User: The target is a pyridoxamine 5'-phosphate oxidase family protein from Zhenpiania hominis.

Target sequence: MDEIMEFLKECKTSFVATCGGDQPYVRPQGFSMIYNGSLCFCTADEKATSKELKANPNVEISAANGTKFIRIRGKAEFQGQDAAEKALEMMPQLAQMVRPGKFEIFAVKGGTAVIADLTTGESKTIAL

Starting nanobody, numbered sequentially along the chain: QVQLQESGGGLVQAGGSLRLSCAASGRTDNILFMAWFRQTPGKEREFVAAIIWRNGNPLYADSVKGRLTISRGNAKNTVSLQMNVLKPDDTAVYYCAAFQRLGDRWYLYWGQGTQVTVSS

A model of the two together, with the target as the first chain:
Amino acid sequence: MDEIMEFLKECKTSFVATCGGDQPYVRPQGFSMIYNGSLCFCTADEKATSKELKANPNVEISAANGTKFIRIRGKAEFQGQDAAEKALEMMPQLAQMVRPGKFEIFAVKGGTAVIADLTTGESKTIAL
Amino acid sequence: QVQLQESGGGLVQAGGSLRLSCAASGRTDNILFMAWFRQTPGKEREFVAAIIWRNGNPLYADSVKGRLTISRGNAKNTVSLQMNVLKPDDTAVYYCAAFQRLGDRWYLYWGQGTQVTVSS
């Protein structure tokens, strides 16, 4: 988990892939945290990402820095208000965009993270 | 409800210092953090600094690290923003904010703002 978080921090921006029916979508985002042992990301209930994940929880997050990249694959599990509260404590900037009951946190569970280097061909798989 | 009252704004020359203060009153239980934001005309409010209430840990925007210091004030439910080595780019209305959770509901409160003007 710490290695995943360190890599995401180095990349700054990660990209969240979702399914809208048979159409893939990919959107940038900059927040991640470990909450109750799970890797978590944020969205909002009025956003398309949230609706897509609730209809189909299959999700992949990717980011790259230089020749290295990460692929985080699993299923989204939406968390309660305590997770959202923790996220706001970590990133108070979000407070001006947060509406009551609209800010959401999802964990990526039941999958893997792969950190790989394009130039060496080396990779590491971490269970989620 | 929570009411927020800012003070300490004003006119100062570049390189100078100001200390902003914000007092929270009313129903102040379960405040998660208090923060400062700032806004110039025609732009969105910009995060400046926050203090996490449960442990006192400060957080800062990158643009202000090393020059601005947030801390709890001497009075109950008060925060201060010490502003040093001020630049003309720091000119803005500074808003105090408080984030509160009561049960399953979240509340974000804003003060009316205090003007900081930094002359060159």

Expert: Every structure and binding effect discussed here is computed, not measured.

User: What does Phe33Asn do in the binder's CDR1?

Expert: It is expected to hurt badly. Phe33 lies against the target's Leu88, Pro92 and Ala95, a nonpolar patch on a helical surface. The mutant cannot be placed reliably, so its contacts are unknown, but a small polar amide is probably a poor cover for that patch.

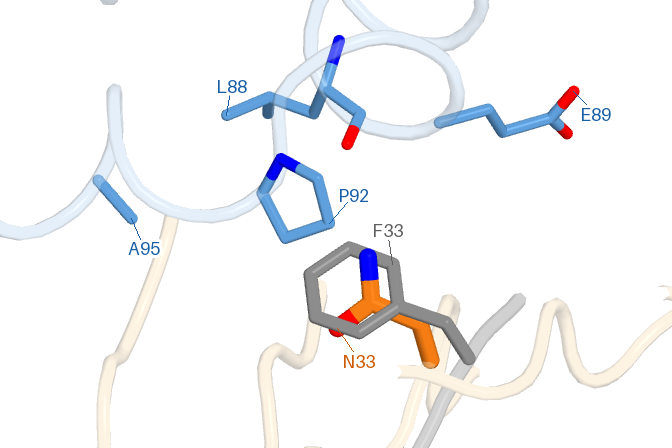
Phe33Asn near the target's Leu88, Pro92 and Ala95, with the old side chain gray, the new one orange and target residues blue. In every panel, a dashed line is a polar contact in that particular model; the discussion ignores those that don't recur across predictions.

User: And Asp104Ser, in CDR3?

Expert: The modelled interface is essentially unchanged. Asp104 only grazes the target's Gln81, and serine only grazes its Gly101, so there seems little to gain or lose here. The starting design remains the incumbent, the best so far.

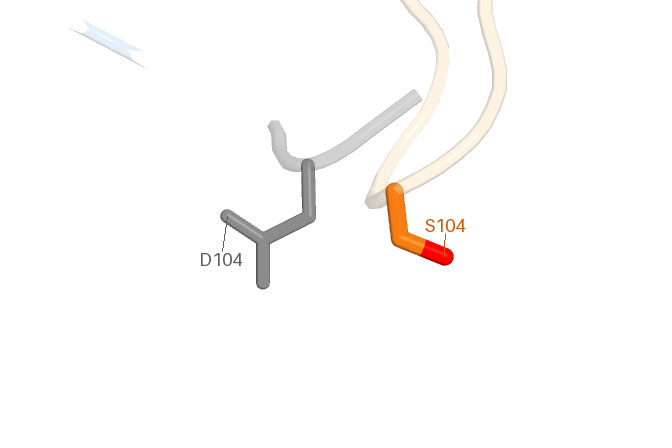
Asp104Ser, with no target residue near enough to draw.

User: How does Leu32Val fare in CDR1?

Expert: The modelled interface improves, and this mutant becomes the incumbent. Leu32 rests against the target's Glu85, while valine touches both Glu85 and Glu89, a helical turn apart. The binder's Arg101 also settles against Glu85. The shorter, branched side chain may fit better along the glutamates' carbon stems.

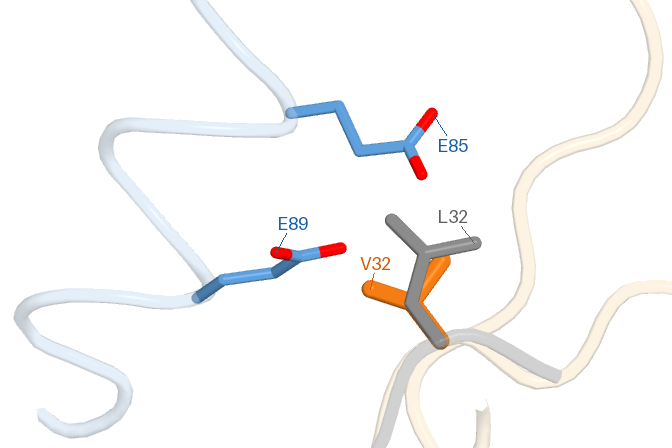
Leu32Val beside the target's Glu85 and Glu89.

User: What about Phe99Leu in CDR3?

Expert: This swap is expected to help and is carried forward. Phe99 meets the target's Leu88 and Ala95, whereas leucine keeps only Leu88. The binder's Arg54 gains packing with the target's Glu89, but its Arg101 and Trp106 lose some with Glu85 and Gln81, respectively. Those contacts don't explain the gain, though a smaller hydrophobic residue may fit more comfortably.

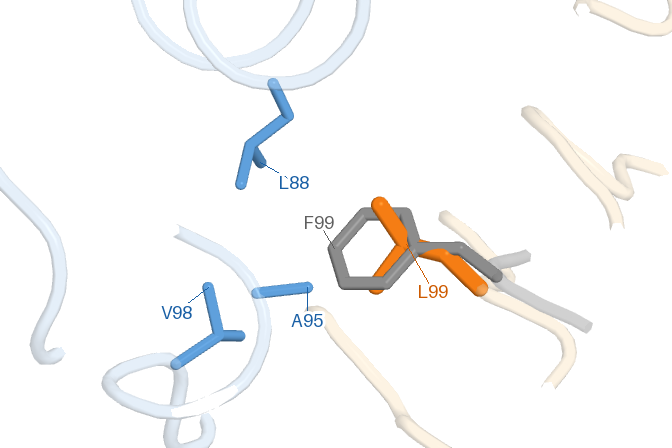
Phe99Leu with the target's Leu88, Ala95 and Val98.

User: What happens with Arg101Gln, also in CDR3?

Expert: The modelled interface deteriorates, so the incumbent stays. Arg101 lies along the target's Gln81 and forms salt bridges with its Asp82 and Glu85. Neutral, shorter glutamine merely brushes Gln81 and Glu85. The binder's Asp104 gains a backbone hydrogen bond to Gln81, but that apparently cannot replace the charge pairing.

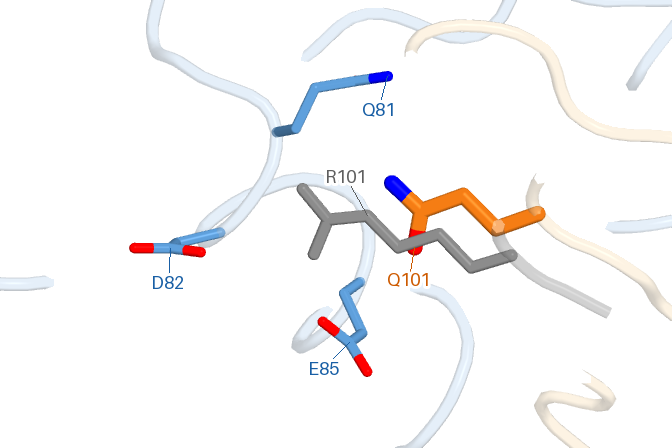
Arg101Gln facing the target's Gln81, Asp82 and Glu85.

User: How about Phe33Leu?

Expert: It is expected to hurt and is dropped. The incumbent's Phe33 covers the target's Pro92 and Ala95, but leucine reaches only Pro92, and the binder's Val32 loses the target's Glu89. Hydrophobicity alone seems insufficient, and the patch probably needs the breadth of an aromatic ring.

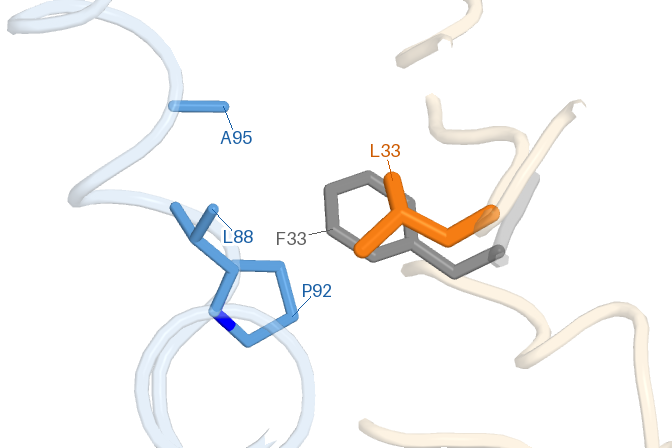
Phe33Leu near the target's Leu88, Pro92 and Ala95.

User: What does Trp106Val do in CDR3?

Expert: With this swap the modelled interface deteriorates, and Trp106 stays. Tryptophan hydrogen-bonds to the target's Gln81 and spreads across Ala84, Glu85, Leu88 and Val98. Valine retains only Leu88 and Val98. The binder's Arg101 gains a hydrogen bond to the Gln81 backbone, yet valine likely leaves too much of this surface uncovered.

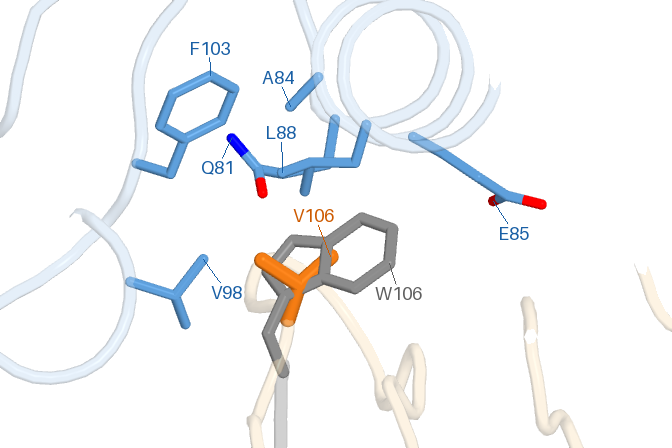
Trp106Val among the target's Gln81, Ala84, Glu85, Leu88 and Val98.

User: And its neighbour, with Tyr107Phe?

Expert: No real change is expected, and the incumbent stands. Tyr107 just skims the target's Pro100, and phenylalanine makes no lasting contact. The hydroxyl appears to matter little at this edge of the interface.

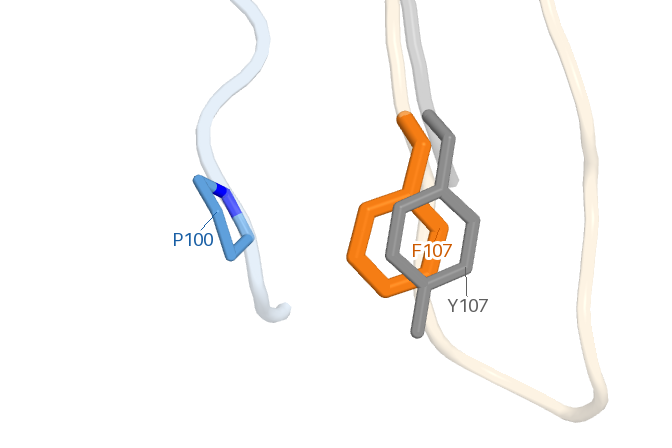
Tyr107Phe near the target's Pro100.

User: What if Phe33Pro, Leu59Met in CDR2 and Leu108Val in CDR3 come together?

Expert: The modelled interface deteriorates sharply, and none is kept. Proline gives up Phe33's hold on the target's Pro92 and Ala95. Met59 touches Pro92 as leucine does, while the binder's position 108 shifts from the target's Ala95 to Val98. Losing the ring is a plausible cause, given the earlier swaps at 33, but this mutant cannot separate the effects.

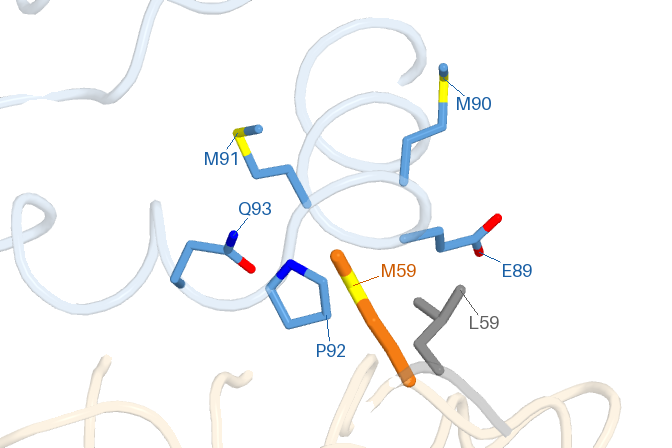
Leu59Met beside the target's Glu89, Pro92 and Gln93.

User: What comes of Arg101Leu?

Expert: Leucine is expected to hurt, so arginine stays. It preserves contact with the target's Gln81 but cannot form salt bridges with Asp82 and Glu85, and the binder's Val32 also slips off Glu85 and Glu89. Nonpolar packing seems no substitute for charge at this acidic spot.

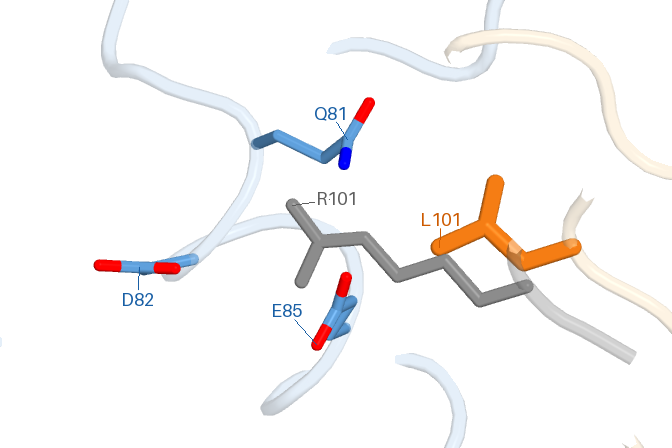
Arg101Leu opposite the target's Gln81, Asp82 and Glu85.

User: Consider Val32Ala and Arg101Lys with Arg54Ser in CDR2.

Expert: Together they are expected to hurt severely, and the incumbent holds. Alanine loses Val32's contact with the target's Glu85 and Glu89. Ser54 only brushes Glu89, where arginine forms a salt bridge. Lys101 still touches the target's Gln81 but, despite its charge, no longer pairs with Asp82 or Glu85. Each swap loosens the grip on the acidic stretch, so no single one can be blamed.

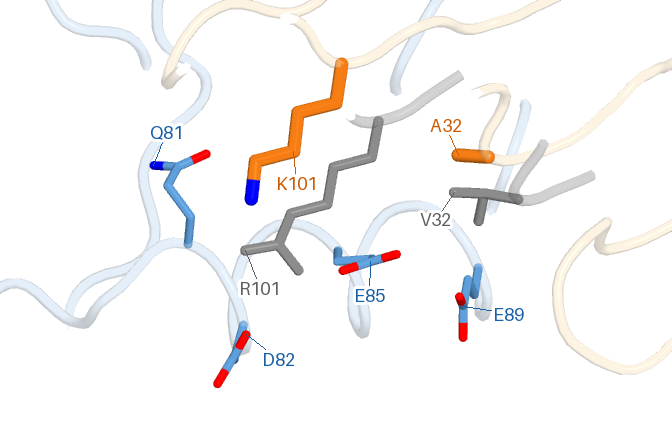
Arg101Lys and Val32Ala with the target's Gln81, Asp82, Glu85 and Glu89.

User: And Arg101Tyr?

Expert: The modelled interface deteriorates greatly, and the swap is discarded. Tyrosine keeps the target's Gln81 but forfeits the salt bridges to Asp82 and Glu85. New ones link the binder's Arg54 to Glu85 and its Asp104 to the target's Lys102, while packing around the target's Glu89 and Pro92 thins. A rigid ring may disturb the fit as well as removing the charge.

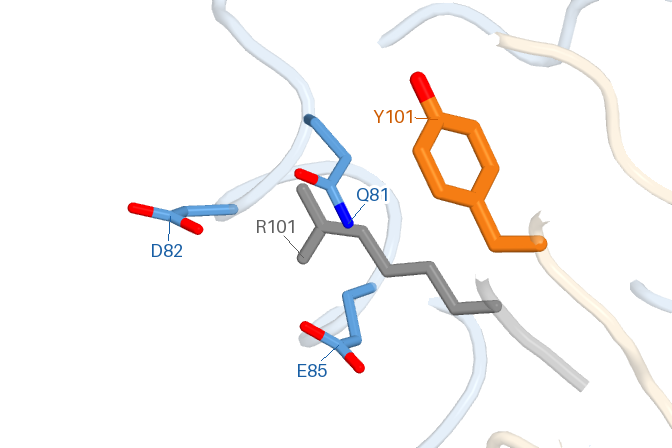
Tyrosine and arginine overlaid for Arg101Tyr, near the target's Gln81, Asp82 and Glu85.

User: How do Arg54Gln, Arg101Ile and Leu108Ile do as a set?

Expert: They are expected to hurt a great deal and are not adopted. In the incumbent, the arginines pair with the target's Glu89, Asp82 and Glu85, and Leu108 touches its Ala95. The mutant has no trustworthy binding arrangement to inspect. Removing positive charge opposite an acidic surface is a likely cause, though the individual effects are unknown.

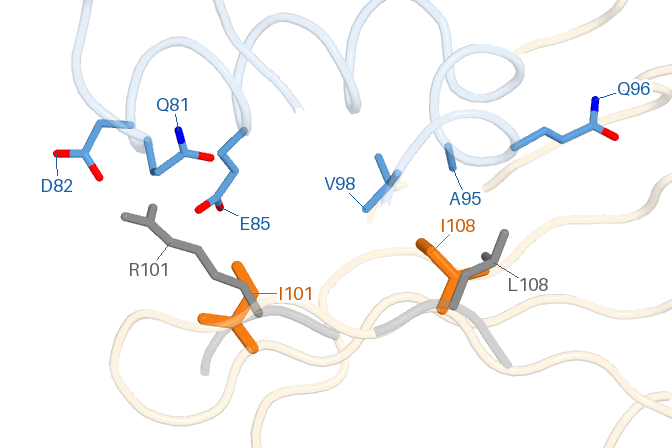
Arg101Ile and Leu108Ile laid onto the incumbent's pose, near the target's Asp82, Glu85, Ala95 and Val98.

User: What about Asp29Phe in CDR1, along with Phe33Trp and Trp106Phe?

Expert: The modelled interface improves, making this mutant the incumbent. Trp33 keeps the target's Pro92 and Ala95 and adds a hydrogen bond to the Leu88 backbone, which phenylalanine cannot donate. Phe106 loses the hydrogen bond to the target's Gln81 but still covers Ala84, Glu85, Leu88 and Val98. Neither residue at 29 makes consistent contact.

The binder's Asp104 also gains a backbone hydrogen bond to Gln81 and a salt bridge with the target's Lys102, although some packing elsewhere is lost. The credit belongs to the set, since no swap is isolated.

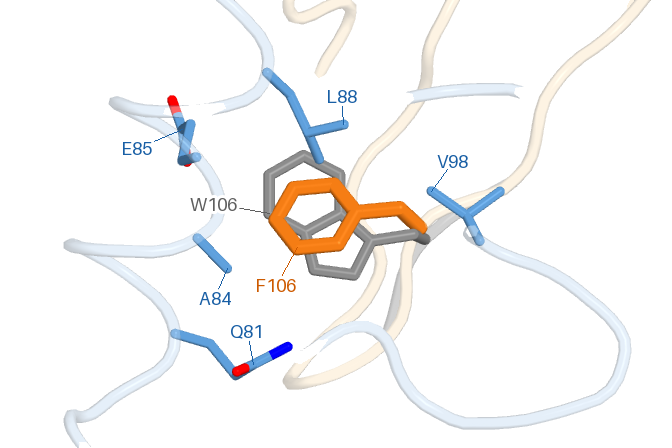
Trp106Phe against the target's Ala84, Glu85, Leu88 and Val98.

User: What does Arg105Tyr do in CDR3?

Expert: The modelled interface holds about level, so the incumbent is retained. Arg105 hydrogen-bonds to the backbone of the target's Pro100 and touches Lys102, but sits near the like-charged Arg99 in that loop. Tyrosine rests against the target's Gly101 and Lys102. Losing a hydrogen bond and relieving repulsion may roughly cancel.

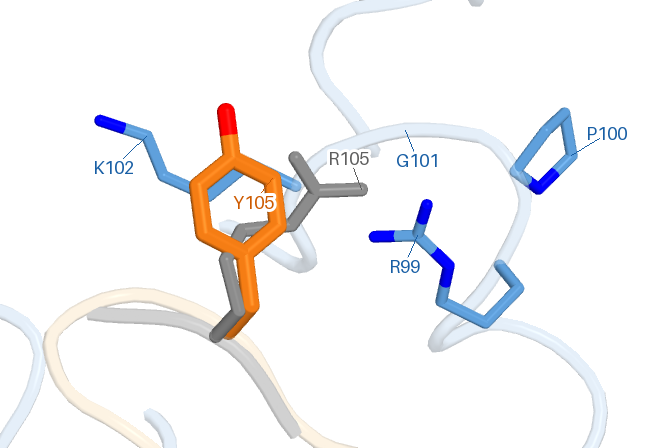
Arg105Tyr by the target's Arg99, Pro100, Gly101 and Lys102.

User: And Phe106Tyr?

Expert: The added hydroxyl is expected to hurt, and Phe106 stays. Tyrosine hydrogen-bonds to the backbone of the target's Gln81 and Glu85, keeps Ala84, Glu85 and Leu88, and trades Val98 for Phe103. The binder's Asp104 loses its backbone hydrogen bond to Gln81. Burying a hydroxyl may shift the ring and cost more than the new bonds repay.

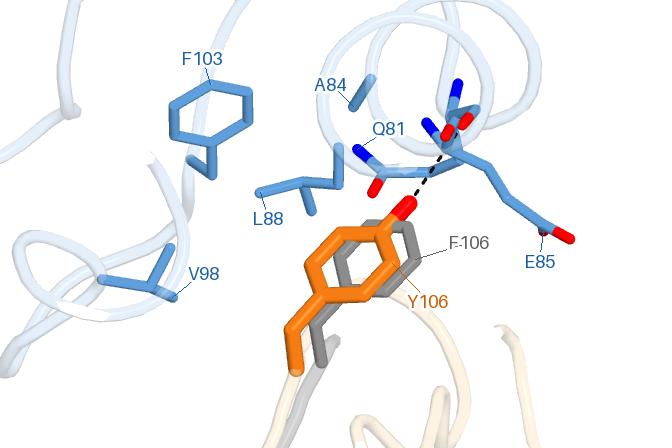
Phe106Tyr among the target's Gln81, Glu85, Leu88, Val98 and Phe103.

User: How does Leu99Trp turn out?

Expert: A steep deterioration of the modelled interface leaves the incumbent in place. Tryptophan keeps leucine's contact with the target's Leu88 and reaches Val98, but the binder's Phe106 loses Val98 and its Asp104 loses the backbone hydrogen bond to Gln81. Crowding is a reasonable inference, consistent with leucine also outdoing phenylalanine here.

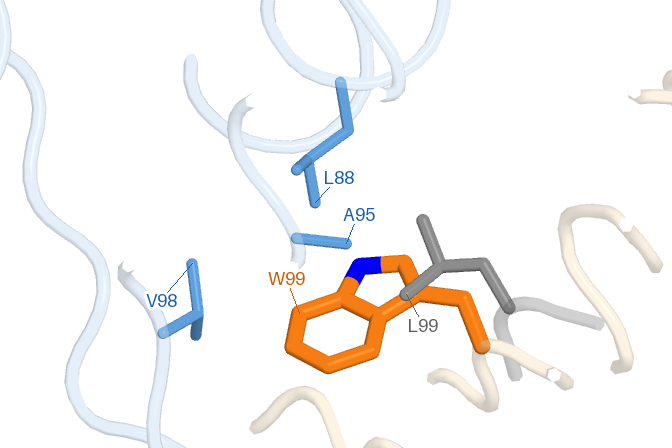
Leu99Trp near the target's Leu88, Ala95 and Val98.

User: What about Arg101His, Asp104Gly and Phe106Trp combined?

Expert: This mutant is expected to hurt considerably and is set aside. His101 hydrogen-bonds to the target's Gln81 and Glu85 but lacks arginine's salt bridges. Gly104 only skims Gln81, losing aspartate's backbone hydrogen bond there and its pairing with the target's Lys102. Trp106 keeps phenylalanine's contacts and adds the target's Gln81 and Phe103. The lost charge pairs may outweigh that broader coverage, though the swaps cannot be judged separately.

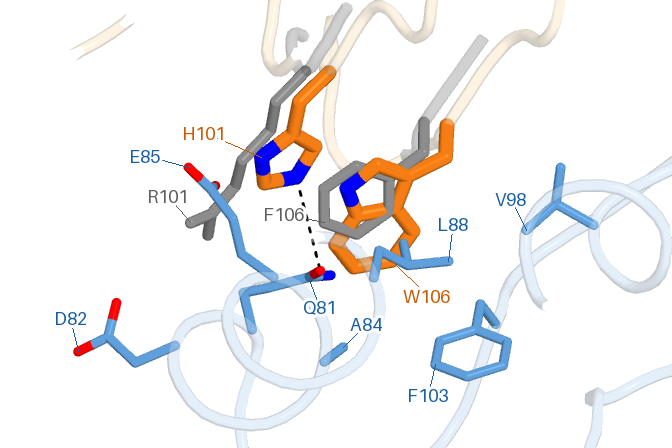
Phe106Trp and Arg101His with the target's Gln81, Asp82, Glu85 and Leu88.

User: Which design is best overall?

Expert: The one carrying Asp29Phe, Leu32Val, Phe33Trp, Phe99Leu and Trp106Phe. It is predicted to bind far better than the starting nanobody, with a confidently modelled interface.

Final sequence: QVQLQESGGGLVQAGGSLRLSCAASGRTFNIVWMAWFRQTPGKEREFVAAIIWRNGNPLYADSVKGRLTISRGNAKNTVSLQMNVLKPDDTAVYYCAALQRLGDRFYLYWGQGTQVTVSS

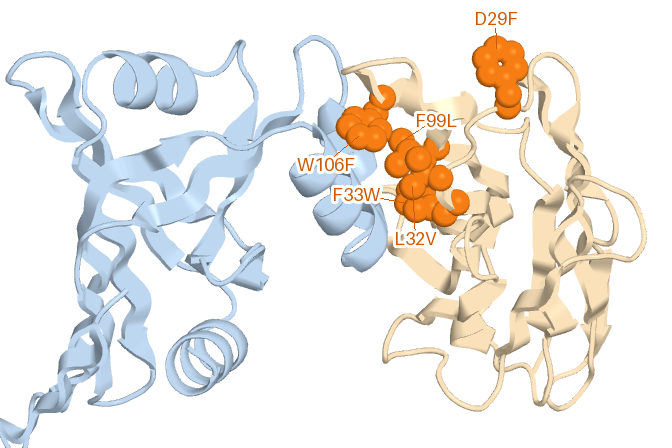
The final complex, with the target pale blue, the binder pale orange and side chains that differ from the start as orange spheres.

User: So what does this target want from a binder?

Expert: The predictions favor positive charge opposite its acidic stretch and well-fitted hydrophobic groups beside it. The binder's Arg101 pairs with the target's Asp82 and Glu85, and every replacement tried alone is expected to hurt. The binder's Arg54 pairs with Glu89, though its contribution is never isolated, and compact Val32 fits between those glutamates.

Around the target's Leu88, Pro92, Ala95 and Val98, the predictions favor an aromatic ring at binder position 33, leucine at 99, and a ring at 106, with phenylalanine preferred over tyrosine. The binder's framework Phe37 and Phe47, together with Leu59, also cover Pro92. Binder positions 105 and 107 tolerate the swaps tried, as does 104 in the starting design, before it pairs with the target's Lys102.

The changes to avoid in the binder are neutralizing 101, shrinking 33 or 106 to a nonaromatic residue, and adding bulk at 99. Extra contacts or hydrogen bonds alone do not ensure better predicted binding, especially when they displace those of a neighbour.